# Fitting a nanobody to a bacterial HxlR-type protein

How does a binder cover greasy side chains while satisfying the charges and backbone groups beside them? That was the problem posed by a largely helical surface on our target, a bacterial HTH hxlR-type domain-containing protein.

The target sequence: MAVFDLLGRKWNMRILWELHKTSLSFRALQQSCDGMSPSVLNTRIKQLTDAKLVISSPEGYKLTALGTSLMETLDPLRDWSAQWKEQLSK

The starting nanobody: QVQLQESGGGLVQAGGSLRLSCAASGTISNILISGWYRQAPGKEREFVAAILNNRVTLYADSVKGRFTISRDNAKNTVYLQMNSLKPEDTAVYYCAVLKFNPATGDADTYWGQGTQVTVSS

A model of the two together, with the target as the first chain:
């Protein structure tokens, strides 16, 4: 899987970012992504599900453990905070 | 908005080493992933290595143990150290970065123009 082809495709990072905050229904994802068409959202969800980053549940779509780990790794605020704490300890 | 400049390619004999560099300039904040792809003649572009937020490295199976990706944040430069080179590593190597916009949650990928690596037998 080419990581840049998946995460650099329009909406994919935004969907992951929103689901990292909370699980969301299909409609809620559309609204958080500027009213994205159902056809586009279905395609993006399939791509993210096939990559094992997203699953459906009774509460809506949510991140898998792998998807959560990816978003924790990519969190720029957490990385910045760790760098800030390191600078203060020197 | 991000300009990427690769360097360090060239001709090397099998078993040799090369170090590729990719210097990033322009609006370089929030680059979350940096990486390398390669494309041999008549083949599709393939993943080589990536570094996620300076924490996690990923490698294609074909290069594990021989290639090492690293990043120098002060120089905004990502490196690919290529050891034990084989003729099968001959390709144009492309640098790529993923830049994140925290205001919107959107991401964009930027690509370099490529640098040729040729490994002779």
């Amino acid at each position: 899987m080419a990581v840049f082809d998946l995460l650099g495709r329009k909406w994919n990072m935004r969907i992951l970012w929103e689901l990292h905050k909370t699980s969301l229904s299909f409609r809620a994802l559309q609204q958080s992504c500027d009213g994205m068409s159902p056809s586009v959202l279905n395609t993006r969800i399939k791509q993210l599900t096939d990559a094992k980053l997203v699953i459906s549940s009774p509460e809506g779509y949510k991140l898998t453990a792998l998807g959560t780990s990816l978003m924790e790794t990519l969190d720029p605020l957490r990385d910045w905070s760790a760098q800030w704490k390191e600078q203060l300890s020197k | 908005q991000v300009q990427l400049q690769e360097s360090g390619g060239g001709l090397v004999q099998a078993g040799g080493s090369l170090r590729l560099s990719c210097a990033a300039s322009g609006t370089i904040s929030n680059i979350l992933i940096s990486g390398w792809y390669r494309q041999a003649p008549g083949k599709e572009r393939e993943f080589v290595a990536a570094i996620l937020n300076n924490r996690v490295t990923l490698y294609a199976d074909s290069v594990k143990g021989r290639f090492t990706i690293s990043r120098d944040n002060a120089k905004n430069t990502v490196y690919l150290q290529m050891n034990s080179l084989k003729p099968e590593d001959t390709a144009v190597y492309y640098c790529a970065v993923l830049k994140f916009n925290p205001a919107t949650g959107d991401a964009d990928t930027y690509w370099g123009q490529g640098t040729q690596v040729t490994v002779s037998s």

Numbering ran sequentially along each chain, without an antibody scheme. The structures and binding effects, however believable, were computed and never measured.

Initially, the nanobody's CDR1 and CDR2 loops covered target Leu74, CDR3 reached target Met13, Arg14 and Trp17, and several side chains surrounded target Phe4. Each nanobody mutant was built on and compared with the best design so far, the reference.

## R55G

Predicted affinity decreased with R55G. Binder Arg55, in CDR2, had hydrogen-bonded to the backbone of target Thr73, whereas glycine made no lasting contact. Binder Asn53 and Val56 also let go of that threonine, suggesting that glycine loosened the loop.

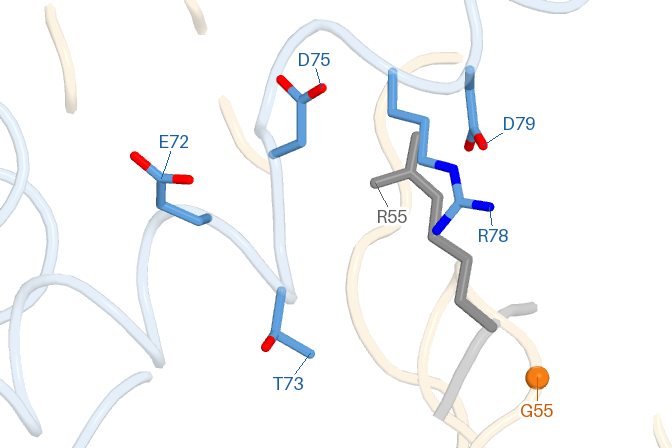
R55G near target Thr73 and Asp75, with the old side chain gray, the new residue orange and target residues blue. Dashes in these pictures mark polar contacts in a single prediction; some don't hold up in repeat predictions, and the text doesn't count them.

## L32M/V56Y/T104S/T109N

The L32M/V56Y/T104S/T109N mutant came out behind in the prediction. In CDR1, Met32 traded target Pro76 for Met13, while in CDR3, Ser104 lost a backbone hydrogen bond to target Arg14. Binder Asn109 gained one to target Phe4, but the nanobody shifted and its Asp106 lost a salt bridge to target Arg14. No single substitution could be blamed.

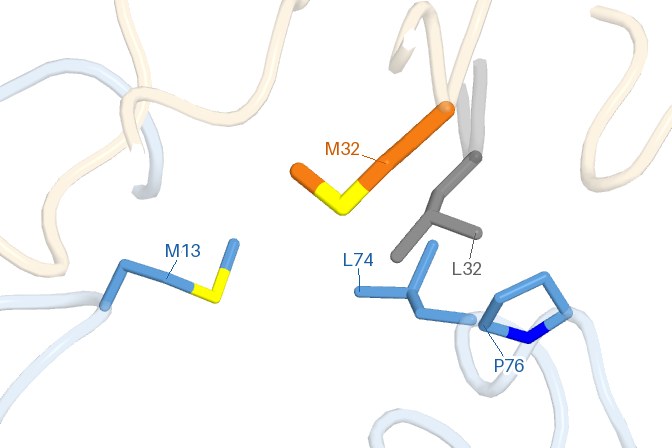
L32M beside target Met13, Leu74 and Pro76.

## G35F/G105Y/D106E/T109M

Together, G35F/G105Y/D106E/T109M were predicted to be harmful. Binder Tyr105 added packing against target Arg14 and Trp17, but binder Glu106 bonded to the target's Trp11 backbone instead of pairing with Arg14. Keeping the charge had not kept the salt bridge. Binder Phe35 met target Phe4 as binder Tyr37, Ala96 and Leu98 lost it, perhaps through crowding.

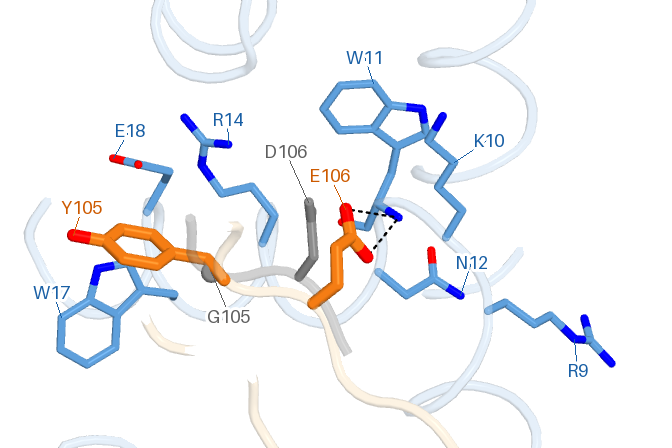
G105Y and D106E with target Trp11, Arg14 and Trp17.

## G35M/L52F/G105S/D106N

By the model, G35M/L52F/G105S/D106N was less likely to bind. Binder Met35 and Phe52 both reached target Phe4, but the nanobody moved and CDR2 lost part of its hold on target Thr73. The binder's neutral Asn106 could not form the salt bridge, another plausible cost.

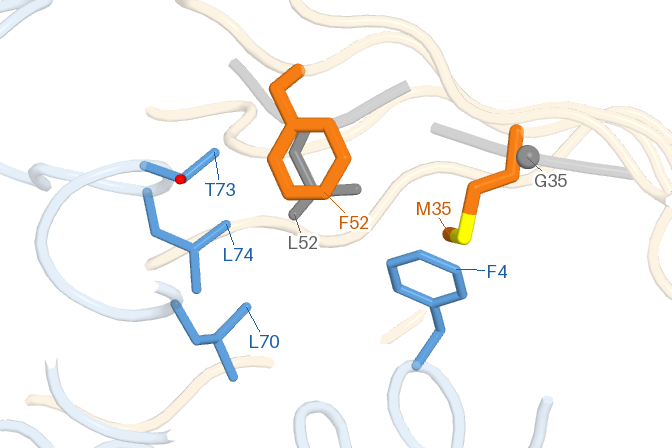
L52F and G35M around target Phe4, Thr73 and Leu74.

## R55K/P102V/D108E/T109V

With R55K/P102V/D108E/T109V, predicted affinity increased, and this mutant became the reference. In CDR3, Val102 found target Leu77, where proline had made no stable contact, and Val109 settled against target Phe4 and Gly8, which threonine had only grazed. Binder Lys55 rested on target Thr73 without arginine's hydrogen bond, and binder Glu108 stayed unengaged. Added nonpolar contact was a reasonable explanation, although no substitution was isolated.

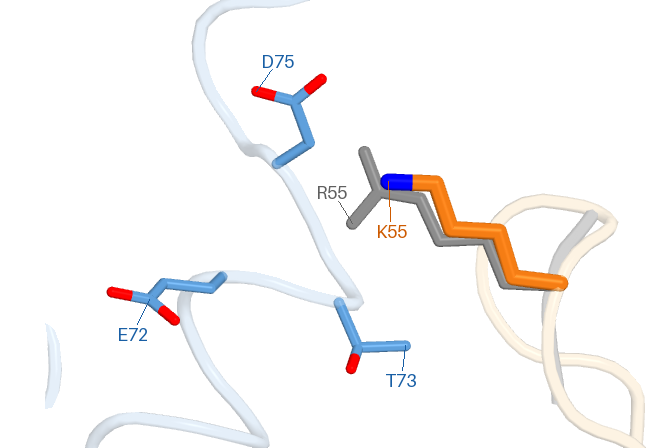
R55K near target Glu72, Thr73 and Asp75, with the old binder superimposed on the new pose.

## I33Q/F100I

Predicted affinity decreased sharply with I33Q/F100I. Binder Ile33 had touched target Phe4 and Leu74, and binder Phe100 had lain against target Met13, Trp17 and Pro76. The mutant could not be placed reliably, so damage to these hydrophobic contacts remained an inference.

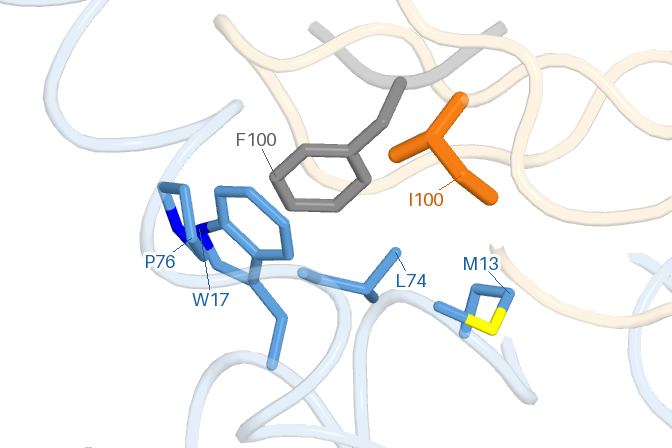
F100I with target Met13, Trp17 and Pro76.

## S29G/L32H

The prediction put S29G/L32H far behind. In CDR1, Ser29 had merely brushed target Asp79, but Leu32 had covered target Leu74 and Pro76. Neither replacement held a contact, and the nanobody changed position. The more polar histidine may have suited that greasy patch poorly, though glycine could also have loosened the loop.

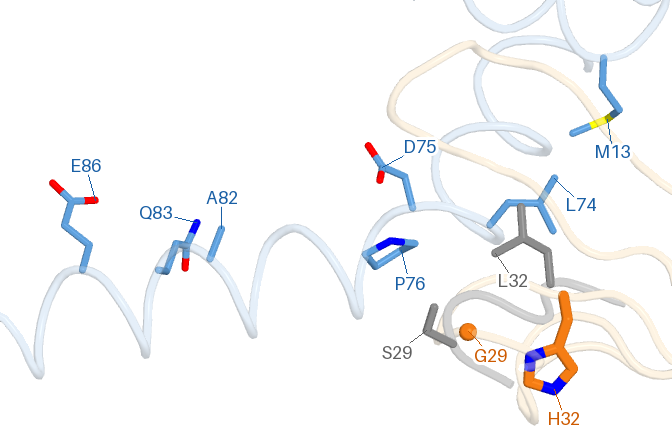
L32H and S29G near target Leu74, Pro76 and Gln83.

## L58I

L58I was predicted to be harmless but no real gain, so the reference stood. At this CDR2 position, leucine and isoleucine both touched target Val3, which apparently accepted either branching pattern.

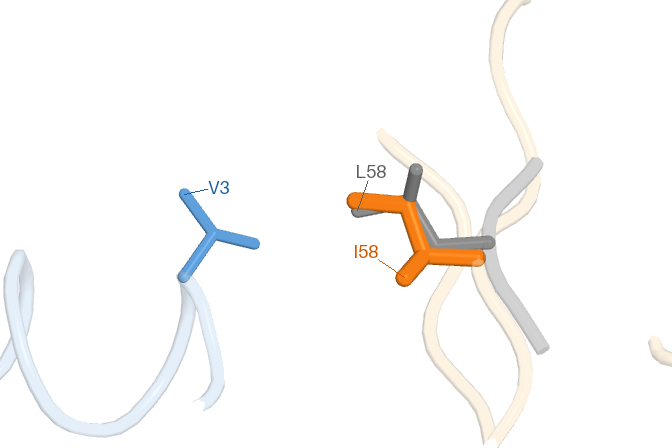
L58I beside target Val3.

## T27D/I33P/L58T/F100Q

The model made T27D/I33P/L58T/F100Q much less likely to bind and gave no trustworthy complex. Binder Thr27 had been unengaged, whereas binder Ile33, Leu58 and Phe100 had all met hydrophobic target residues. Polar replacements at 58 and 100, and a proline constraining CDR1, could each have contributed.

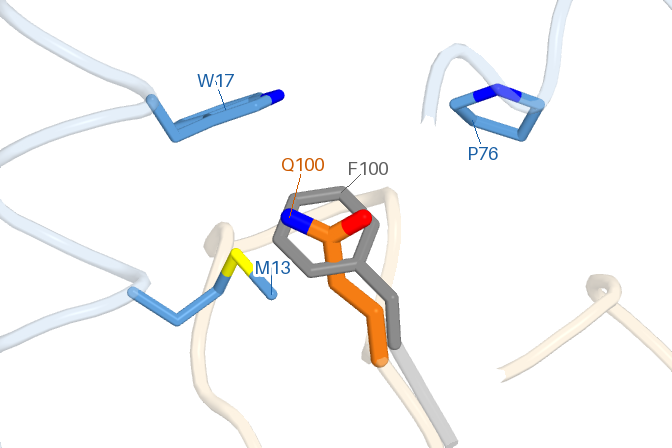
F100Q with target Met13, Trp17 and Pro76.

## K55N/D106Y

K55N/D106Y was predicted to be very harmful. Binder Tyr106 lay against target Trp11 and Arg14 and hydrogen-bonded to target Asp34, but these contacts replaced the salt bridge. Binder Asn55 also lost target Thr73. The aromatic contacts apparently could not repay the combined losses.

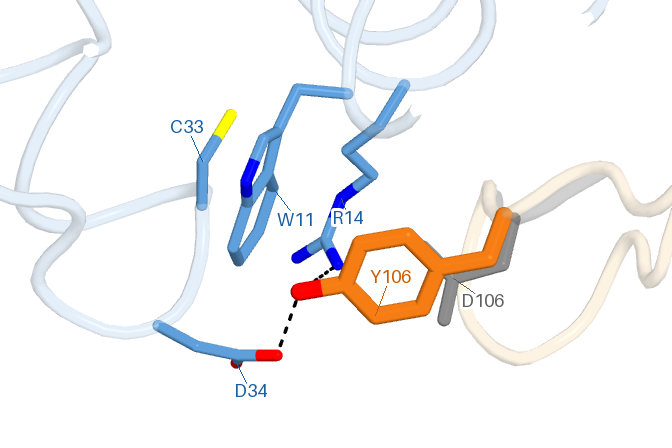
D106Y among target Trp11, Arg14 and Asp34.

## N30K/G35P

N30K/G35P came out ahead in the prediction, and both CDR1 substitutions entered the reference. Binder Pro35 met target Phe4, which glycine had not held, and framework Trp111 joined it. Binder Lys30 only skimmed target residues 76 to 79, losing a backbone hydrogen bond to target Asp79. Closer enclosure of the target's Phe4 seemed the likelier benefit, but the two substitutions were not tested apart.

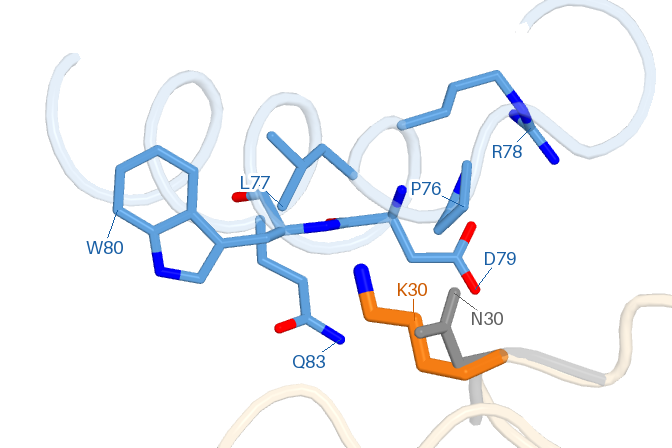
N30K near target Pro76, Leu77, Arg78 and Asp79.

## P35T/L52R/K55L/F100Y

A large decrease in predicted affinity followed P35T/L52R/K55L/F100Y, with no dependable structure to explain it. Binder Arg52 introduced charge where leucine had covered target Thr73 and Leu74, while binder Thr35 and Tyr100 brought hydroxyls to other nonpolar contacts. Burying any of these groups without a partner could have been costly.

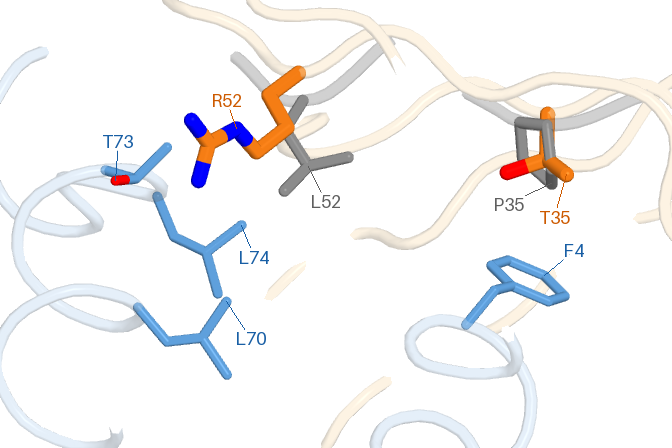
L52R and P35T near target Phe4, Thr73 and Leu74, with the mutant overlaid on the earlier pose.

## A96V

A96V alone left the nanobody far less likely to bind, by the model. Ala96, at the base of CDR3, had contacted target Phe4, and with valine no convincing arrangement emerged. Valine is also nonpolar, so the likely trouble was size: its extra methyl groups may have found no room.

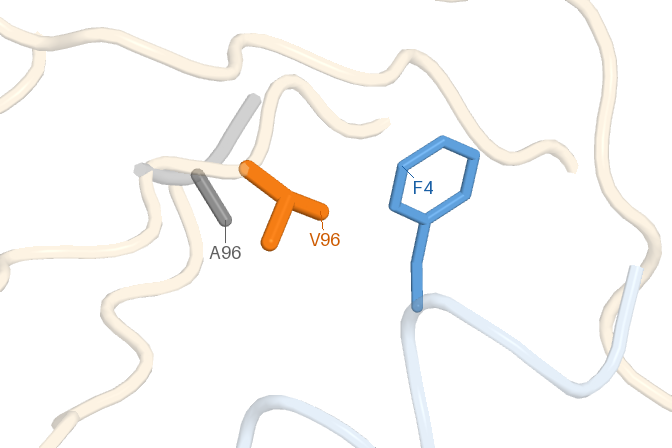
A96V beside target Phe4.

## K30S

K30S was predicted to be helpful and was carried into the reference. Where lysine had made only glancing contact, binder Ser30 restored the backbone hydrogen bond to target Asp79 and added a hydrogen bond to target Gln83. Its CDR1 neighbours joined in, Thr27 and Ile28 reaching target Glu86 and Ser29 meeting target Ala82. A small polar side chain apparently let the loop settle along the helix.

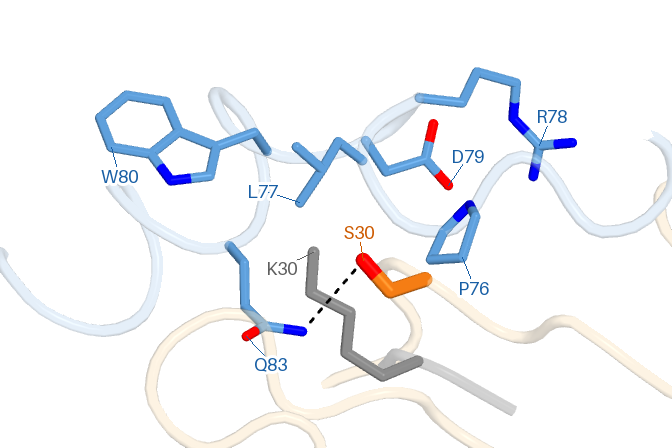
K30S with target Asp79, Trp80 and Gln83.

## V102Y/A103G

V102Y/A103G fell behind in the prediction. Binder Tyr102 kept valine's contacts with target Leu77, Trp80 and Gln83 and added hydrogen bonds to the target backbone. Binder Gly103, like alanine, hardly engaged, and binder Leu98 lost target Met13. These mostly richer contacts did not explain the result.

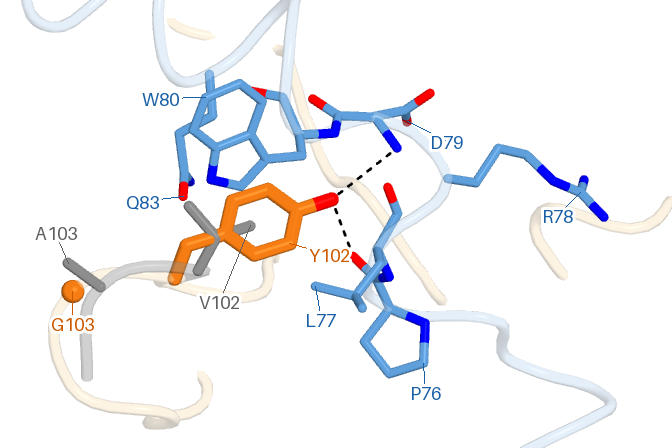
V102Y and A103G near target Leu77, Trp80 and Gln83.

## V56L/F100L/V102P/V109I

Predicted affinity decreased steeply for V56L/F100L/V102P/V109I, and its placement was uncertain. The binder's valines had touched target Thr73, Trp80 and Phe4, respectively, and its Phe100 had covered target Met13 and Trp17. All the replacements were nonpolar, suggesting that shape mattered as well as greasiness.

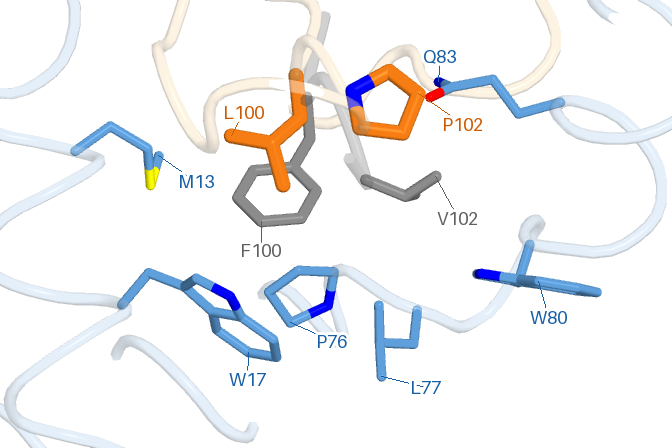
V102P and F100L near target Met13, Trp17 and Trp80, with the mutant overlaid on the earlier pose.

## N30S/G35P/R55K/P102V/D108E/T109V

The best design overall was the reference reached with K30S. It carried these six substitutions relative to the starting nanobody and came out far ahead of it in the prediction, with a confidently modelled interface.

Its sequence: QVQLQESGGGLVQAGGSLRLSCAASGTISSILISPWYRQAPGKEREFVAAILNNKVTLYADSVKGRFTISRDNAKNTVYLQMNSLKPEDTAVYYCAVLKFNVATGDAEVYWGQGTQVTVSS

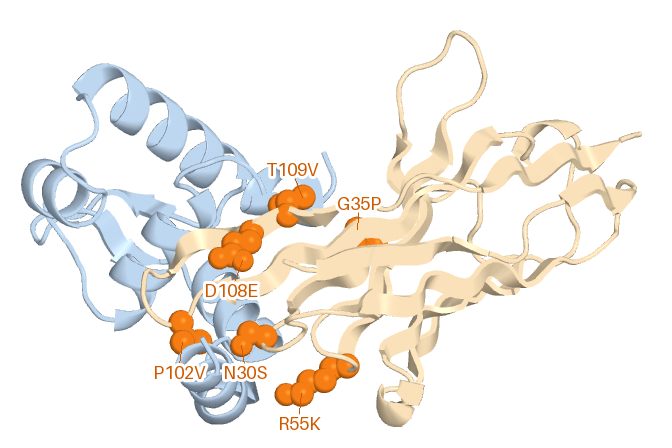
The whole final complex, with the target pale blue, the binder pale orange and side chains that differ from the start as orange spheres.

So what did this target want? The predictions favored a close nonpolar fit around target Phe4, supplied by binder Ile33, Pro35, Tyr37, Ala96, Leu98, Val109 and Trp111, with position 96 kept small. They also favored binder Leu32 and Leu52 over target Leu74, binder Val102 against target Leu77 and Trp80, and binder Phe100 against target Met13 and Trp17. Every mutant replacing that Phe100 fell far behind, though each carried other substitutions.

Around this core, the predictions favored a small hydrogen-bonding residue at binder position 30, facing target Asp79 and Gln83, and aspartate at binder position 106, paired with target Arg14. The clearest things to avoid in the binder were glycine at 55 and valine at 96. Combined substitutions also argued against breaking the Arg14 salt bridge or bringing polar groups into the hydrophobic contacts, and extra contacts from a bigger side chain were no guarantee of higher predicted affinity.